# Fitting an antibody to a bacterial Ig-like domain

The surface covered by this antibody Fv consisted of a long loop, a short helical turn and parts of the neighbouring strands of a bacterial Ig-like domain-containing protein. Two methionines lay along the loop, among acidic and basic side chains.

Target sequence: MSTGEGSRDIRLTVDPESPSAGDPVVLVLTNHSNGPVGYNLCTSELERRADGAWRPVPSDRMCTMELRMLEPGAEARFDLALDPGMASGEYRYSTRIEVAGEASTVVSDAFNVG

Starting heavy and light variable domains: VH: QVQLQQSGPELVRPGASVKMSCKASGYTFTDAWIHWVKQRPGQALEWIGMINLDSGDTTLNQKFRGKATLNVDKSSNTAYMQLSSLTSEDSAVYYCARIEGKTVYWGQGTTLTVSS VL: DIQMTQSPASLSASVGETVTITCRASENIHRFLTWYQQKQGKSPQLLVYNAVFLGEGVPSRFSGSGSGTQFSLKINSLQPEDFGGYFCQHQGFGTQTFGGGTKLEVK

Nothing here was measured; all structures and outcomes were predicted. Each step made one or two swaps in the baseline, the best design up to that point. Binder residues are labelled heavy or light, and numbering runs sequentially along each chain rather than following an antibody scheme.

## The light-chain loops

In the first step, with light Phe93Lys in place, the target was predicted to be engaged far worse than by the starting design. In CDR-L3, the phenylalanine had rested against target Asn40, Thr43, Leu67 and Arg96, whereas the variant could not be placed reliably. A positive charge probably suited neither the leucine nor the arginine.

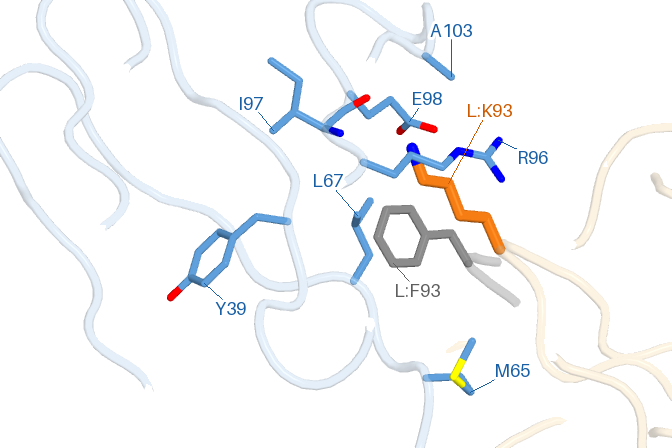
Light Phe93Lys overlaid on the earlier pose, with the old side chain gray, the new one orange and target residues, including Leu67 and Arg96, blue. These views use one predicted model apiece and draw its polar contacts as dashes; the discussion ignores those that don't recur across predictions.

The modelled grip of the light His30Arg variant tightened, making it the baseline. The CDR-L1 histidine had only grazed target Glu45. Arginine lay against that residue and hydrogen-bonded to the backbone of target Thr43, while light Gly94 gained a backbone hydrogen bond with target Met65. These added polar contacts may explain the gain.

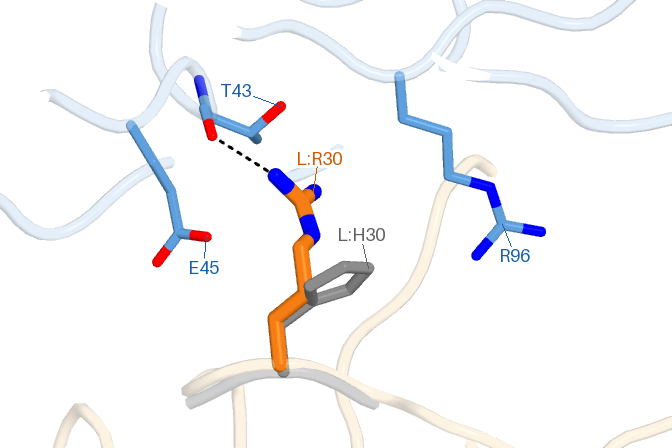
Light His30Arg beside target Thr43, Glu45 and Arg96.

Light Phe32Leu greatly weakened predicted binding and was dropped. The CDR-L1 ring had covered target Thr43 and Met65, but leucine scarcely reached the threonine, and the salt bridge from light Arg31 to target Glu45 disappeared. The smaller, branched side chain apparently could not fill the ring's place.

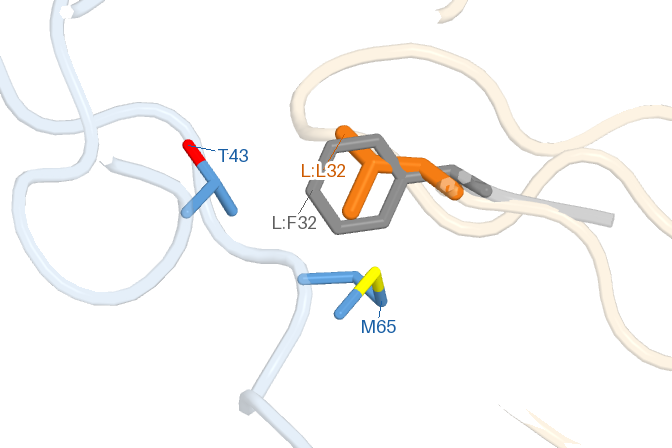
Light Phe32Leu with target Thr43 and Met65.

The computed outcome of light Val52Leu with light Gln91His was a loss, so neither was kept. Leucine gave CDR-L2 a new contact with target Pro58, and histidine in CDR-L3 met target Met65 as glutamine had. However, light Arg31 lost its salt bridge and light Phe93 left target Thr43, which perhaps outweighed the added packing.

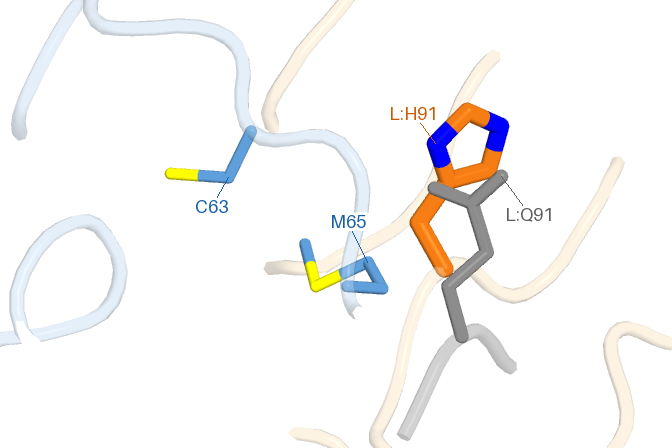
Light Gln91His near target Cys63 and Met65.

## The target's long loop and its flanks

With heavy Ile99Ser and light Asn50Met introduced, predicted affinity fell sharply, and the baseline stood. The CDR-H3 isoleucine had leaned on target Met62, and the CDR-L2 asparagine had hydrogen-bonded to the backbone of target Ser59 and Arg61. No dependable complex emerged for the variant. Serine offers little nonpolar surface and methionine lacks the amide, so either could have been responsible.

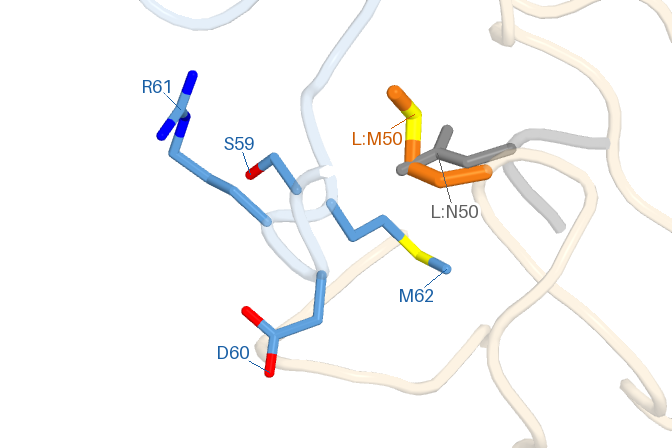
Light Asn50Met beside target Ser59, Asp60, Arg61 and Met62.

Where light Arg31Phe and light Phe53Gln were made, expected affinity slipped, and both were discarded. The first traded the CDR-L1 salt bridge with target Glu45 for packing against target Pro56 and Pro58. The second, in CDR-L2, gave up its own contact with that last proline but hydrogen-bonded to the backbone of target Ser59. Light Gly94 also lost its backbone bond, and the new contacts seemingly did not repay the losses.

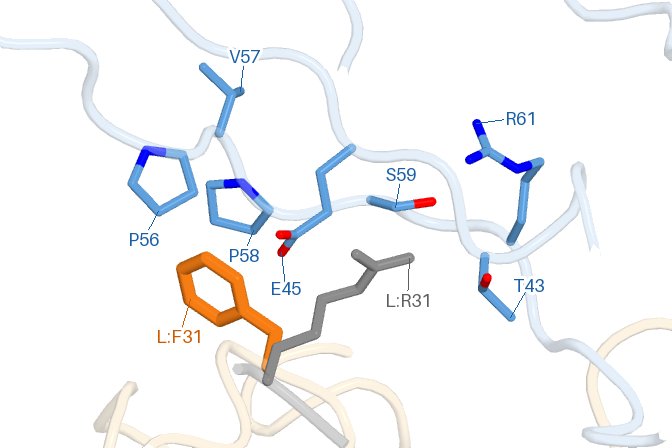
Light Arg31Phe with target Glu45, Pro56 and Pro58.

With light Phe93Asn in place, the target was engaged worse in the model, and the swap was set aside. The ring had spanned target Tyr39, Asn40, Thr43, Leu67 and Arg96. Asparagine retained only target Asn40, suggesting that a small polar group left too much of this patch uncovered.

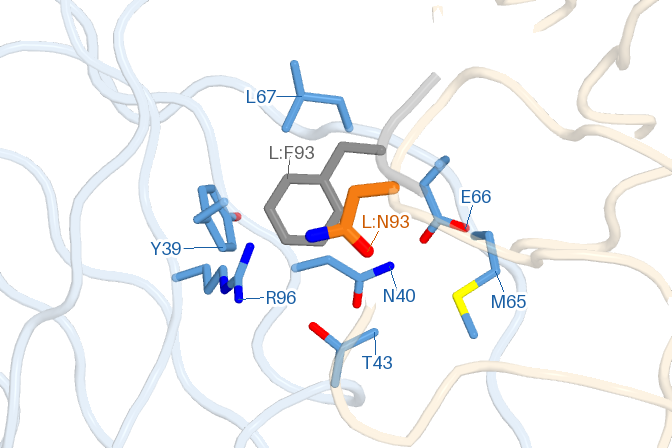
Light Phe93Asn among target Tyr39, Asn40, Thr43, Leu67 and Arg96.

## The heavy-chain loops and the light-chain aromatics

The predicted grip of the heavy Asp31Trp variant loosened, so aspartate stayed. From CDR-H1 it had formed a salt bridge with target Arg68, despite lying near the like-charged target Glu66. Tryptophan found no lasting contact, so its bulk apparently offered nothing in exchange for the charge pair.

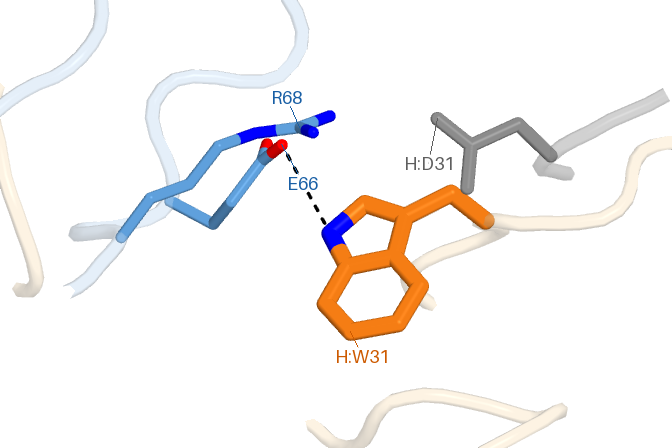
Heavy Asp31Trp near target Glu66 and Arg68.

Heavy Trp33His together with light Phe32Gln severely weakened computed binding, and the pair was rejected. In CDR-H1, histidine kept the tryptophan's contact with target Glu66 but lost target Thr64. Glutamine lost target Met65 and only brushed target Thr43, and the light Arg31 salt bridge broke. Heavy His35 and Met50 picked up contacts with target Met65, seemingly too little to replace the two larger side chains.

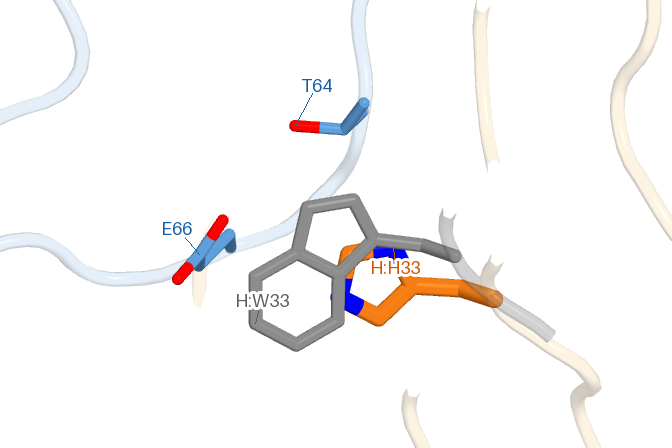
Heavy Trp33His with target Thr64 and Glu66.

For heavy Lys102Asp with light Phe32Trp, the predicted outcome was a loss, leaving the baseline unchanged. The CDR-H3 lysine had formed a salt bridge with target Asp60, which the like-charged aspartate hardly touched. Tryptophan still covered target Thr43 and Met65. The charge reversal was therefore the likelier cause, though it was not tested alone.

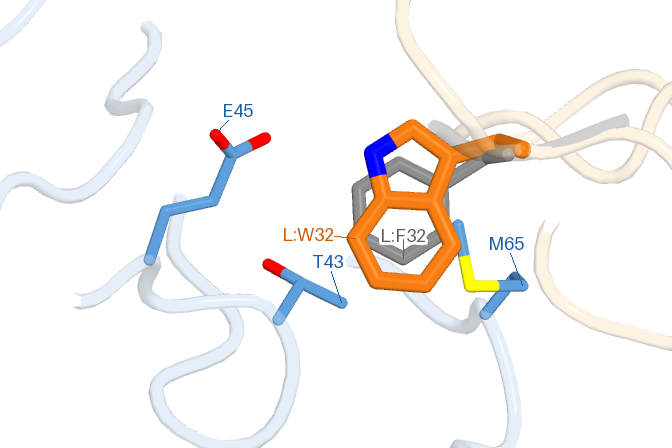
Light Phe32Trp beside target Thr43, Glu45 and Met65.

With light Arg30Lys and light Phe53Leu introduced, modelled affinity fell, and neither was retained. Lysine lacked the arginine's hydrogen bond to target Thr43 and only skimmed target Glu45. The phenylalanine had stretched across target Pro58, Ser59 and Asp60, but leucine reached only the aspartate. Either retreat could have mattered.

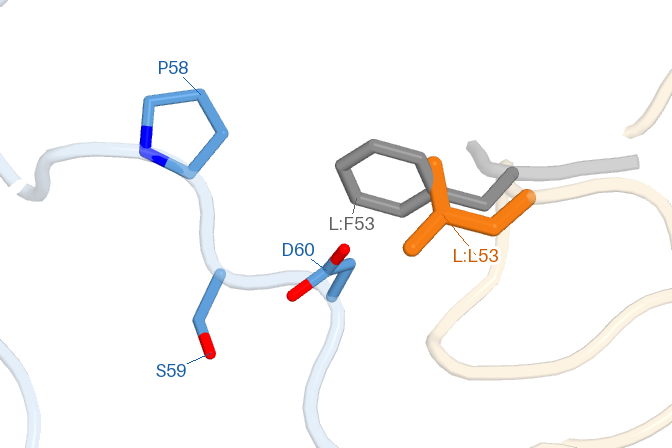
Light Phe53Leu along target Pro58, Ser59 and Asp60.

## Around target Met65 and Glu45

Where light Gln91Met and light Phe93Leu were made, predicted affinity climbed, and both entered the baseline. Methionine kept the glutamine's contact with target Met65. Leucine held target Asn40 and Leu67 and added target Met65, while giving up the ring's other contacts. A more nonpolar setting for the target methionine plausibly helped, but neither swap could be credited alone.

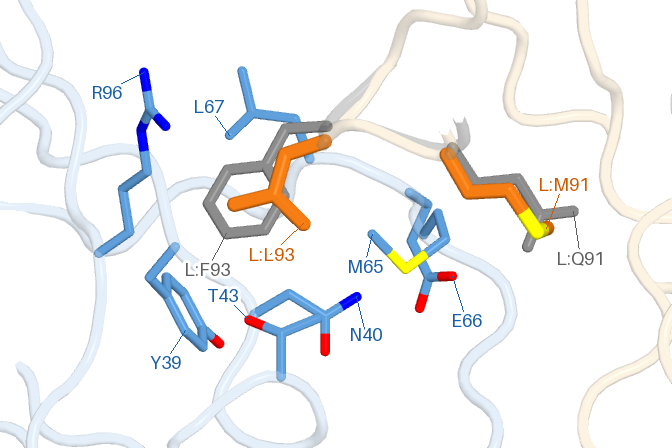
Light Gln91Met and Phe93Leu with target Asn40, Met65 and Leu67.

With light Arg30Gln in place, the target was predicted to be engaged about as well as by the baseline, which kept its arginine. That arginine now lay against target Glu45, close to the like charge of target Arg96. Glutamine hydrogen-bonded to both, suggesting that a neutral polar side chain could serve here too.

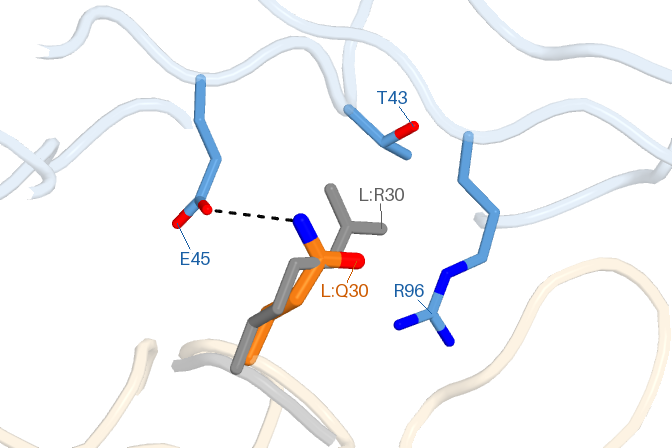
Light Arg30Gln near target Thr43, Glu45 and Arg96.

The computed grip of the heavy Trp33Arg variant loosened greatly, and tryptophan stayed. Arginine still touched target Thr64 and Glu66 and even formed a salt bridge with the latter. However, it brought positive charge near target Arg68, which lost its bridge to heavy Asp31. That disruption and the missing broad ring probably cost more than the new pair supplied.

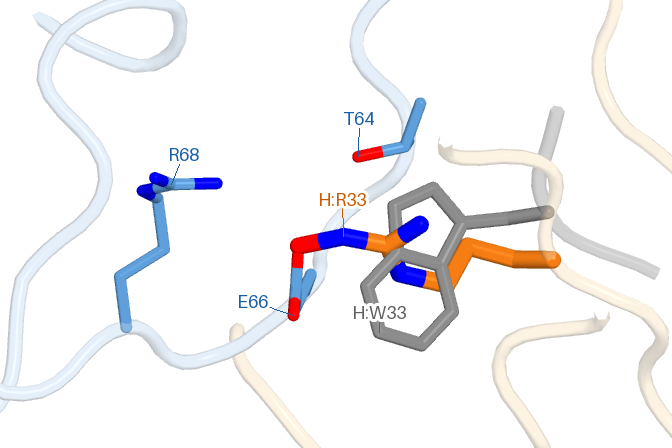
Heavy Trp33Arg with target Thr64, Glu66 and Arg68.

Light Arg30Lys combined with light Arg31Val weakened predicted binding and was not carried forward. Lysine gained a salt bridge with target Glu45 but remained near target Arg96. Valine only grazed that glutamate, as did the arginine it replaced in this baseline. Light Phe32 lost contact with target Met65, but the contacts at the swapped positions did not explain the decline.

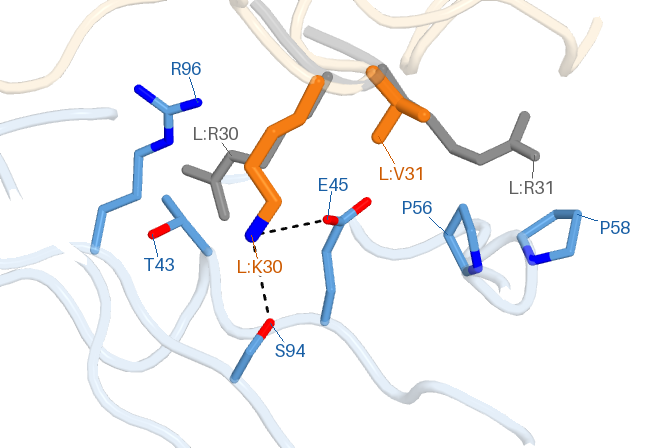
Light Arg30Lys and Arg31Val near target Glu45 and Arg96.

The modelled outcome of light Arg31Gln with light Leu93Tyr was a loss, so the baseline remained. Glutamine, like the arginine, made only glancing contacts. Tyrosine kept the leucine's partners, reached target Arg96 and hydrogen-bonded to target Thr43, while light Arg30 came away from target Glu45. Contacts were gained overall, leaving the result without a clear explanation.

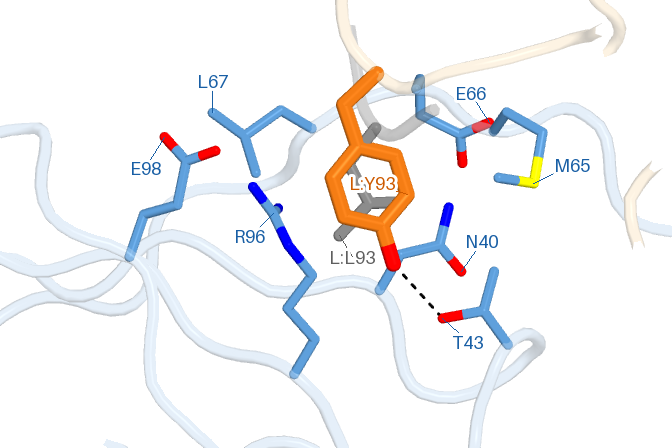
Light Leu93Tyr among target Asn40, Thr43, Met65, Leu67 and Arg96.

## The margins of CDR-H3 and CDR-L3

With heavy Thr103Asn and light Gln96Ser introduced, predicted affinity rose, and the pair joined the baseline. In CDR-H3, asparagine brushed target Met62 just as threonine had, and neither side chain at the CDR-L3 position touched the target steadily. Light Leu93 gained contact with target Tyr39, hinting at an indirect adjustment of the loop.

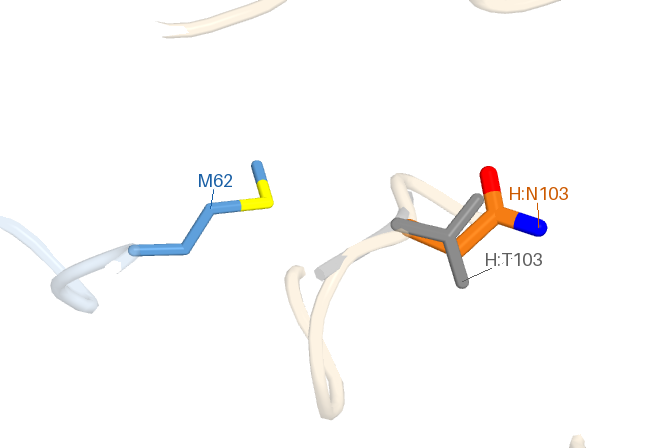
Heavy Thr103Asn beside target Met62.

Where heavy Asn103Gly was made, expected affinity was roughly preserved, and asparagine was retained. Both residues made only faint contact with target Met62, so the asparagine side chain probably contributed little.

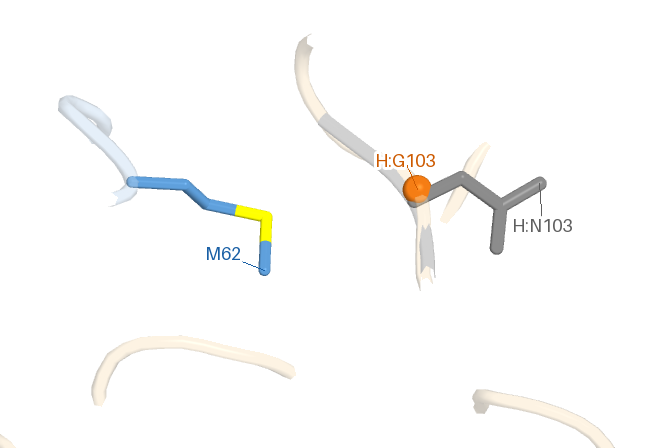
Heavy Asn103Gly beside target Met62.

## The whole interface

The best design carried light His30Arg, Gln91Met, Phe93Leu and Gln96Ser, along with heavy Thr103Asn. It was predicted to bind far better than the starting antibody.

Final sequences: VH: QVQLQQSGPELVRPGASVKMSCKASGYTFTDAWIHWVKQRPGQALEWIGMINLDSGDTTLNQKFRGKATLNVDKSSNTAYMQLSSLTSEDSAVYYCARIEGKNVYWGQGTTLTVSS VL: DIQMTQSPASLSASVGETVTITCRASENIRRFLTWYQQKQGKSPQLLVYNAVFLGEGVPSRFSGSGSGTQFSLKINSLQPEDFGGYFCQHMGLGTSTFGGGTKLEVK

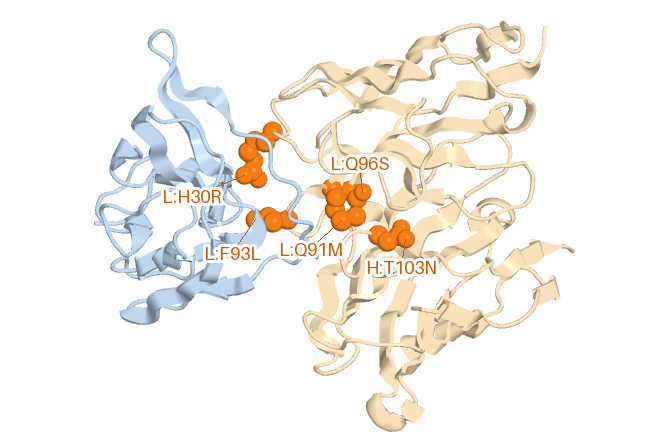
The final complex, with the target pale blue, the binder pale orange and side chains that differ from the start as orange spheres.

The predictions favored two aromatic anchors: phenylalanine at light 32 against target Thr43 and Met65, and tryptophan at heavy 33 against target Thr64 and Glu66. They also favored nonpolar packing around target Met65, supplied jointly by light Met91 and Leu93. Light 30 did best with arginine or glutamine, and heavy 31 with an acid facing target Arg68.

Paired swaps gave less direct support for keeping heavy Ile99 on target Met62, heavy Lys102 and light Arg31 opposite the target's acids, and light Asn50 and Phe53 along its long loop. The predictions disfavored shrinking the anchors, breaking the existing salt bridges, and placing positive charge at light 93 or heavy 33.